Shaping a minibinder for a bacterial OB-fold protein

The target is a Zn-ribbon domain-containing OB-fold protein from Actinomycetota, possibly a single domain of it. The site covers several beta strands and nearby loops.

Target sequence: MTTTAARPAAPPRPLPDEDSREYWAALREHRITLQACTSCNRRRFPATPSCPYCAHPEWSEEEAAGTGTVYSYIVVHRAFDAAFAADVPYTVATVDLDGGGRMVARMDTTPAIGARVAPDFVDHPEWTELRFRDQETA

Starting binder, 63 residues: GKKRKRGAEIYLGFLVPVEFHPEMMRIVLDFFEHGDADDEEDVKKLIERIEKAYEEWKKKRNQ

The binder pairs its strand with the target's Tyr73 to Ala79 and lays its first helix alongside. Each variant carries mutations in the template, meaning the best binder so far. All structures here are predictions and all effects come from scoring their interfaces, with nothing confirmed by experiment.

What does Arg6→Leu/Ala8→Gly/Leu29→Tyr do? The binder's loop residue Arg6 hydrogen-bonds to the target's Tyr71 backbone, Ala8 pairs with the target strand, and helical Leu29 rests on Tyr71. The variant ranks far worse. Tyr29 adds hydrogen bonds to target Ser72 and Thr94, but Leu6 loses those to Tyr71 and Ser72. The missing arginine or a more flexible strand may be responsible.

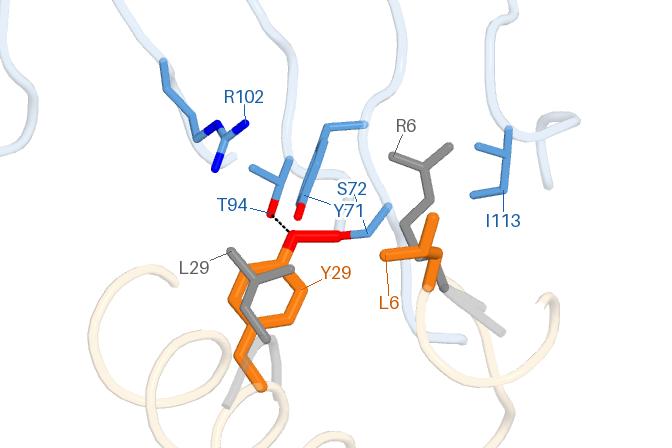
Arg6→Leu and Leu29→Tyr near target Tyr71, Ser72 and Thr94, with old side chains gray, new ones orange and target residues blue. Dashes in these pictures mark polar contacts in a single prediction; the text goes by what most predictions agree on, which may be fewer bonds.

How does Met24→Tyr fare? This methionine in the first helix lies against the target's Val76 and Val92. The predicted effect is negative. Tyrosine keeps Val76 and reaches Ile74 but leaves Val92, suggesting that a flexible chain fits this hydrophobic patch better than a rigid ring.

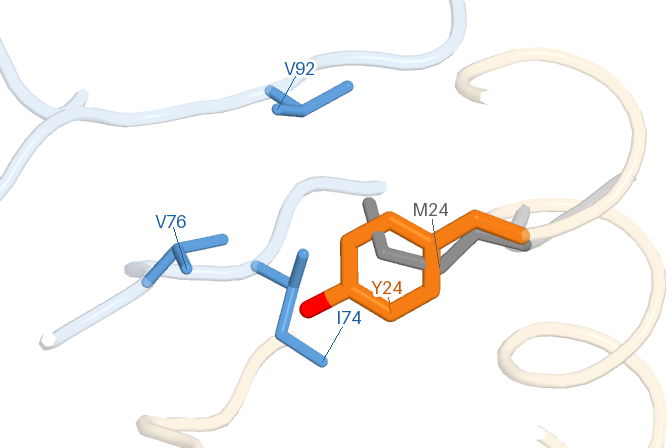
Met24→Tyr beside target Ile74, Val76 and Val92.

What follows from Arg6→Lys/Glu9→Lys/Pro22→Lys? Arg6 bonds to target Tyr71, the strand's Glu9 bonds to target His77, and helical Pro22 meets target Phe45 and Pro46. The result is a large predicted loss, with no reliable placement of the binder. Reversing the charge beside His77 could contribute, though the mutations cannot be separated.

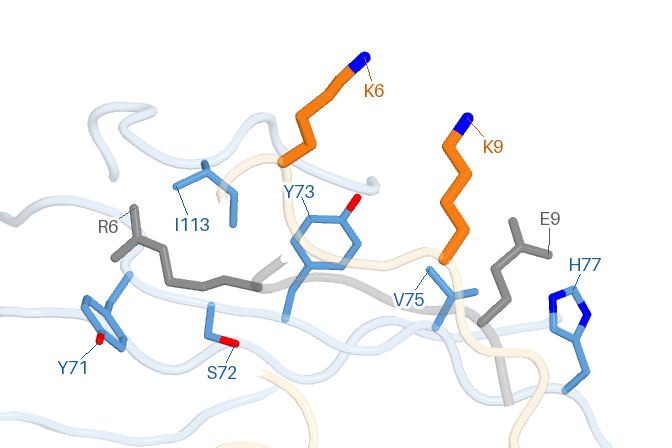
Arg6→Lys and Glu9→Lys, overlaid on the template's pose, near target Tyr71 and His77.

What about Met24→Asn, at the position touching target Val76 and Val92? It is far inferior by the score, and the binding arrangement becomes uncertain. A short polar amide probably cannot cover the nonpolar surface that methionine does.

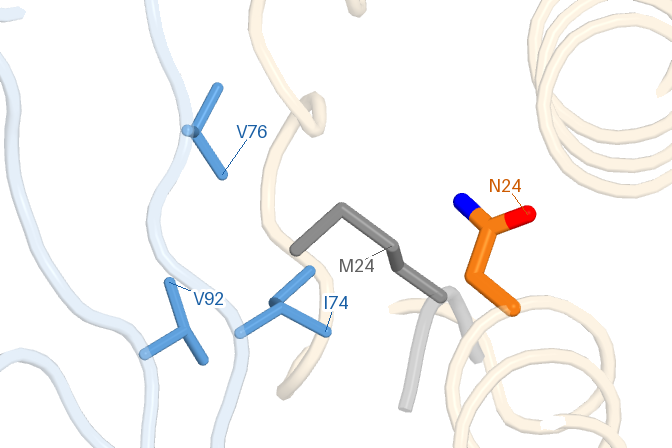
Met24→Asn, overlaid on the template's pose, with target Ile74, Val76 and Val92.

Where does Glu9→Gln/Tyr11→Phe/Leu29→Phe rank? The strand's Glu9 and Tyr11 contact target His77, and Leu29 contacts target Tyr71. It ranks much worse. The phenylalanines retain those neighbors, but Gln9 loses the His77 hydrogen bond and binder Ile10 comes away from target Val76. A less well seated strand is one possible cause.

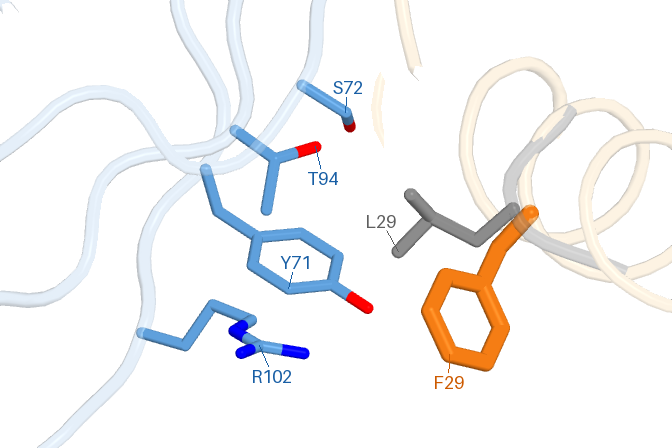
Leu29→Phe near target Tyr71, Ser72 and Thr94.

What happens with Leu12→Ile/Glu19→Ser/Arg61→Asn? Leu12 in the strand covers target Val76, helical Glu19 bonds to the backbone of target Leu15, and Arg61 in the second helix grazes that same leucine. The variant is predicted to bind far worse. No dependable complex emerges, perhaps partly because serine is too short to reach the target backbone.

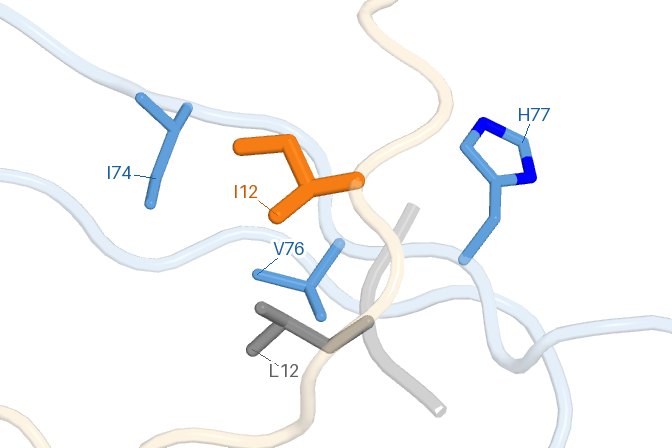
Leu12→Ile, superposed on the template's pose, with target Ile74, Val76 and His77.

How does Ile10→Val/Leu12→Asp/Leu15→Glu compare? Between them, Ile10 and Leu12 cover target Ile74 and Val76, while the binder's loop residue Leu15 leans on target Arg78. The predicted effect is strongly negative, and the binder's position is unresolved. Placing a charged aspartate against Val76 is a plausible cost.

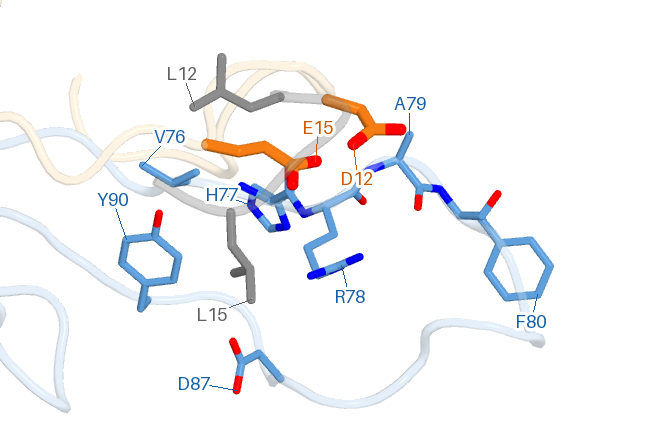
Leu12→Asp and Leu15→Glu, overlaid on the template's pose, near target Val76 and Arg78.

What comes of Gly7→Gln/Ile10→Ser/Val28→Phe? Gly7 in the strand brushes target Tyr73, while Ile10 and helical Val28 both meet target Ile74. A large predicted loss follows, without a trustworthy model of the interface. Serine may leave a gap around Ile74, or phenylalanine may crowd it.

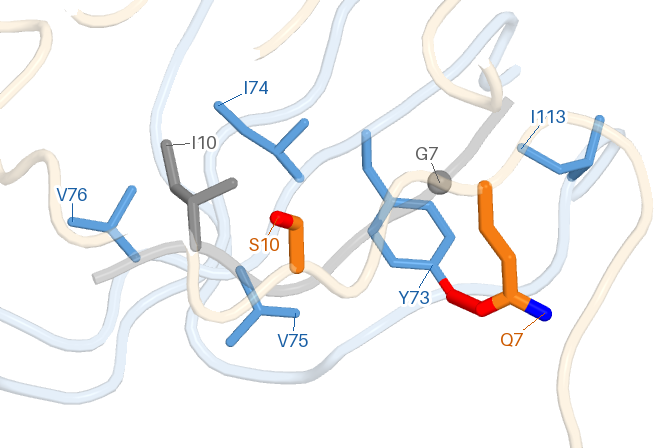
Gly7→Gln and Ile10→Ser beside target Tyr73, Ile74 and Val76.

What is the effect of Ala8→Leu/Tyr11→Pro/Phe32→Leu? Ala8 pairs with target Tyr73 and Val75, Tyr11 rests on target His77, and helical Phe32 skims target Ser72 and Tyr73. The variant ranks far worse and cannot be placed with confidence. Proline is the likeliest suspect, since its constrained backbone tends to disrupt strands.

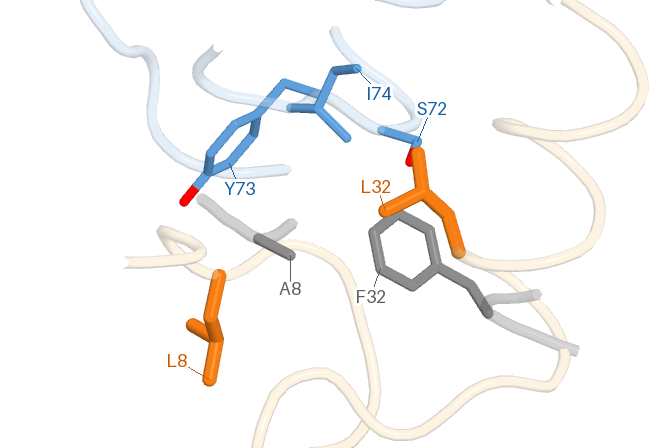
Ala8→Leu and Phe32→Leu, superposed on the template's pose, near target Ser72, Tyr73 and Ile74.

And Glu9→Phe/Leu15→Ile/Arg61→Ile? The original residues respectively bond to target His77, lie against target Arg78 and lightly touch target Leu15. By the score, this variant is far inferior. Its contacts are uncertain, but phenylalanine cannot supply the hydrogen bond to His77, which may be part of the cost.

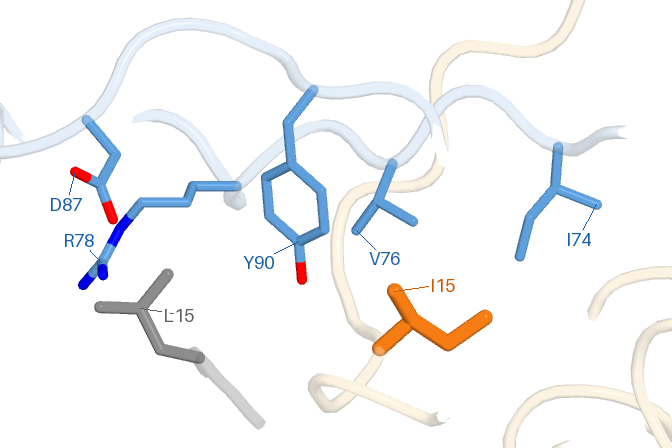
Leu15→Ile, overlaid on the template's pose, near target Arg78, Asp87 and Tyr90.

How does Tyr11→Ile/Leu15→Met/Arg61→Met turn out? These positions meet the target's His77, Arg78 and, faintly, Leu15. The predicted loss is large, and no clear binding mode appears. Removing the ring beside His77 could matter, but the contacts do not single out a cause.

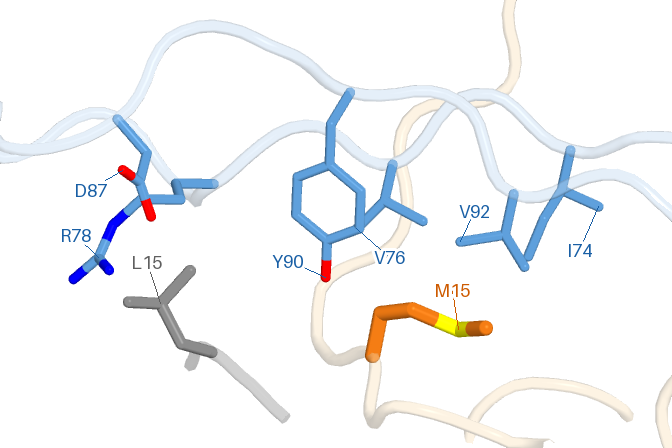
Leu15→Met, superposed on the template's pose, near target Arg78, Asp87 and Tyr90.

What does Pro17→Ala do alone? This loop proline only grazes the target's Pro12. The variant is predicted to bind much worse, and its placement is unreliable. So slight a contact does not explain the result; proline's rigidity may instead shape the turn into the first helix.

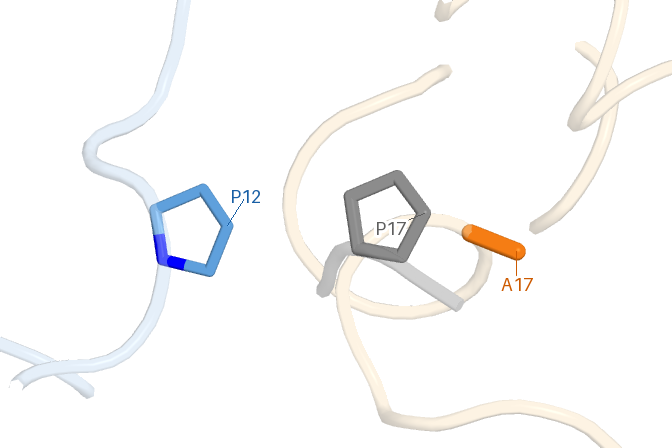
Pro17→Ala next to target Pro12.

What about Val18→Glu? Early in the first helix, the valine sits against the target's Trp127 and Glu129. The predicted effect is strongly negative, with no convincing docked arrangement. Glutamate probably both spoils the hydrophobic contact with Trp127 and is repelled by Glu129.

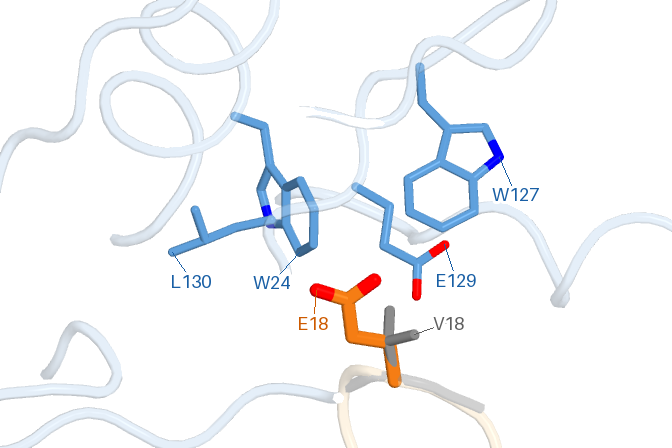
Val18→Glu among target Trp24, Trp127 and Glu129.

How does Glu9→Asp rank? The glutamate touches target Val75 and hydrogen-bonds to target His77. The variant ranks better and becomes the template. Aspartate keeps the His77 bond, and binder Phe32 settles on target Ser72, although contacts with target Val75 and Arg78 and a hydrogen bond to Ser72 lapse. The shorter acid may hold the histidine with less loss of flexibility.

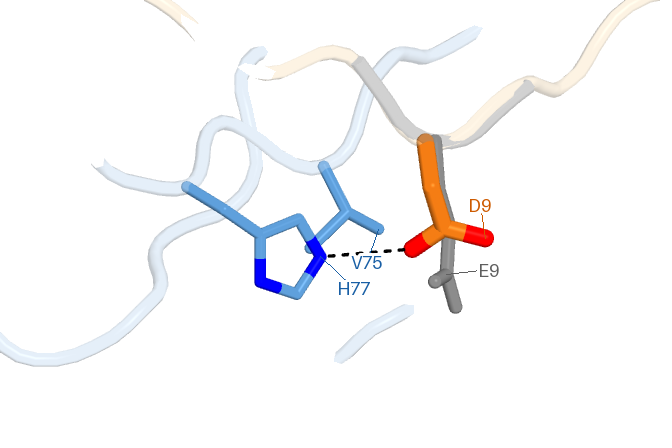
Glu9→Asp beside target Val75 and His77.

What follows from Ala8→Leu/Gly13→Asp/His21→Phe? Ala8 pairs with the target strand, loop residue Gly13 brushes target Ala79, and helical His21 touches target Val92. This is a predicted gain, and all three mutations carry forward. Leu8 keeps the pairing, Asp13 reaches target Phe80, and Phe21 spreads across target Tyr90, Val92, Ala105 and Arg106. Better filling of that largely nonpolar patch is a likely reason, though no mutation is isolated.

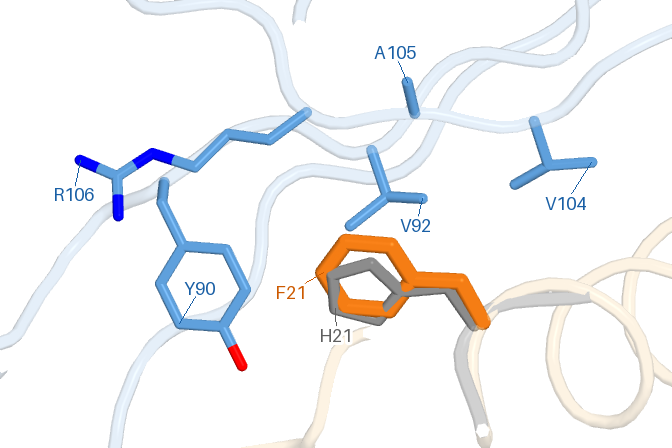
His21→Phe among target Tyr90, Val92, Ala105 and Arg106.

Where does Phe14→Ile/Leu15→Asn/Phe21→Leu land? In the binder's loop, Phe14 skims target Arg78 and Tyr90, and Leu15 now meets target Ala9, Asp87 and Tyr90; Phe21 occupies the patch just described. The score is about level, so the template stays. Ile14 and Asn15 make no lasting contact, Leu21 retains target Val92 and Ala105, and binder Asp13 gains a bond to the target's Ala79 backbone. The lost contacts may be dispensable or offset by that bond.

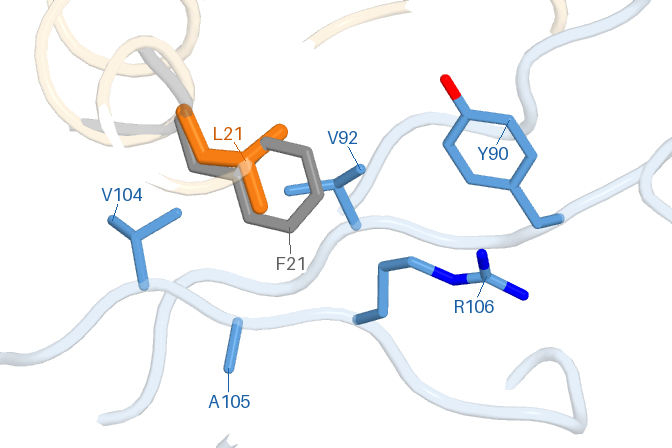
Phe21→Leu among target Tyr90, Val92, Ala105 and Arg106.

What happens with Gly7→Asn/Leu15→Val/Leu29→Asn? Gly7 grazes target Tyr73 and Ile113, binder Leu15 contacts target Ala9, Asp87 and Tyr90, and Leu29 rests on target Tyr71. The variant is superior by the score and becomes the template. Asn7 lies against Tyr73, Val15 makes only faint contact, and Asn29 keeps Tyr71 while hydrogen-bonding to target Ser72 and Thr94. A compact amide may suit those hydroxyls, but Tyr29 reached them too in a poorly ranked variant, so the bonds alone guarantee nothing.

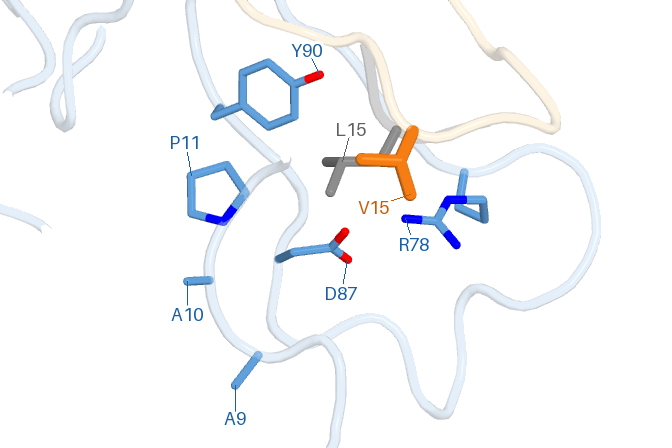
Leu15→Val near target Ala9, Arg78, Asp87 and Tyr90.

What is the effect of Ile10→Leu? This strand isoleucine covers target Ile74 and Val76. Predicted binding is essentially unchanged, and the template keeps isoleucine. Leucine gives up Val76 but preserves the Ile74 contact and the backbone pairing, which appears to be enough.

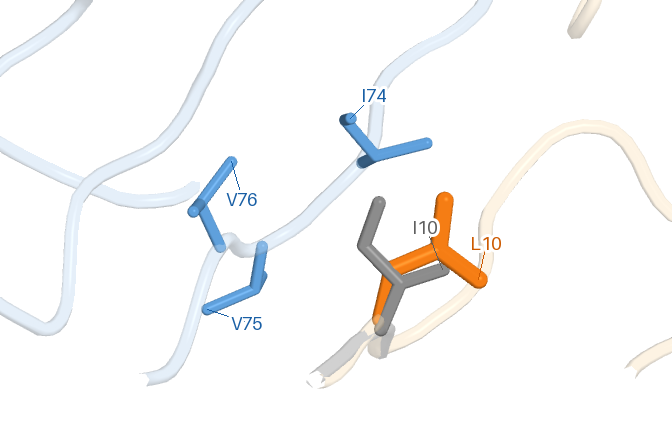
Ile10→Leu beside target Ile74, Val75 and Val76.

How does Arg61→Lys fare? In this template, the arginine bonds to the backbone of target Arg13 and lies against target Leu15. The variant ranks about the same and is not adopted. Lysine bonds to the backbone of target Leu15 instead, so either long, positive side chain seems able to engage this loop.

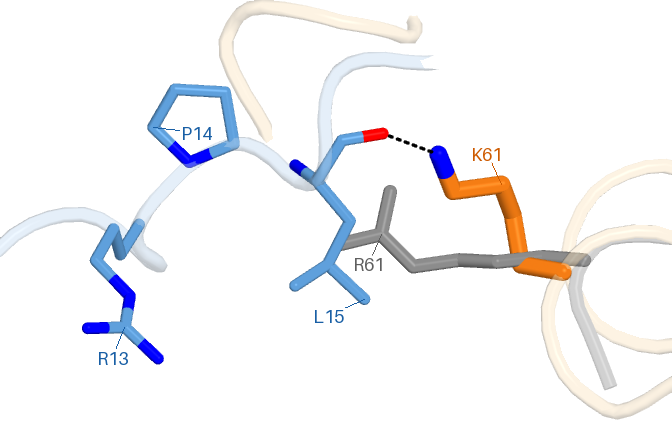
Arg61→Lys near target Arg13, Pro14 and Leu15.

The best design overall carries Gly7→Asn/Ala8→Leu/Glu9→Asp/Gly13→Asp/Leu15→Val/His21→Phe/Leu29→Asn. It ranks far better than the start and has a confidently predicted interface.

Final sequence: GKKRKRNLDIYLDFVVPVEFFPEMMRIVNDFFEHGDADDEEDVKKLIERIEKAYEEWKKKRNQ

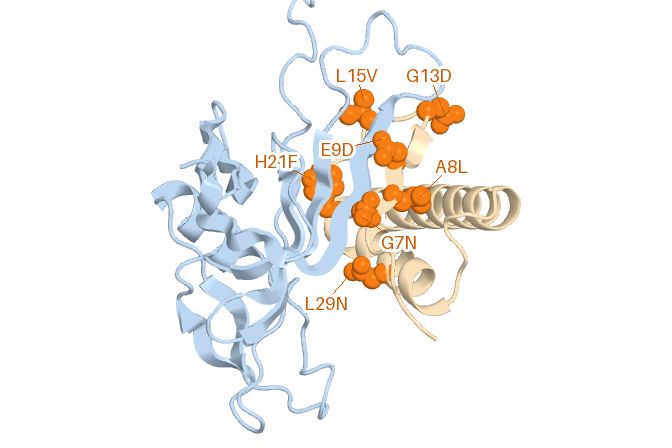
The whole final complex, with the target pale blue, the binder pale orange and side chains that differ from the start as orange spheres.

What does this target want from a binder? The predictions favor a strand whose positions 8, 10 and 12 pair with the target backbone from Tyr73 to Ala79, preceded by Arg6 bonding to target Tyr71. They favor a short acid at 9 for target His77, and aliphatic side chains at 10 and 12 over target Ile74 and Val76, with isoleucine or leucine serving at 10.

Along the binder's first helix, they favor hydrophobic residues: Val18 against target Trp127, phenylalanine or perhaps leucine at 21, and Met24, Met25 and Val28 over the patch formed by target Ile74 and Val92. A small hydrogen-bonding residue at 29 appears to suit target Ser72 and Thr94. The preferences at 21 and 29 come from combined mutations, and Met25 is supported only by its contacts. Binder positions 14, 15 and 61 seem to allow some variation.

The predictions argue most directly against asparagine or tyrosine at binder position 24, glutamate at 18 and alanine in place of Pro17. With less certainty, they also disfavor glycine at 8, proline within the strand, polar residues at 10 and 12, and giving up the hydrogen bond to the target's His77.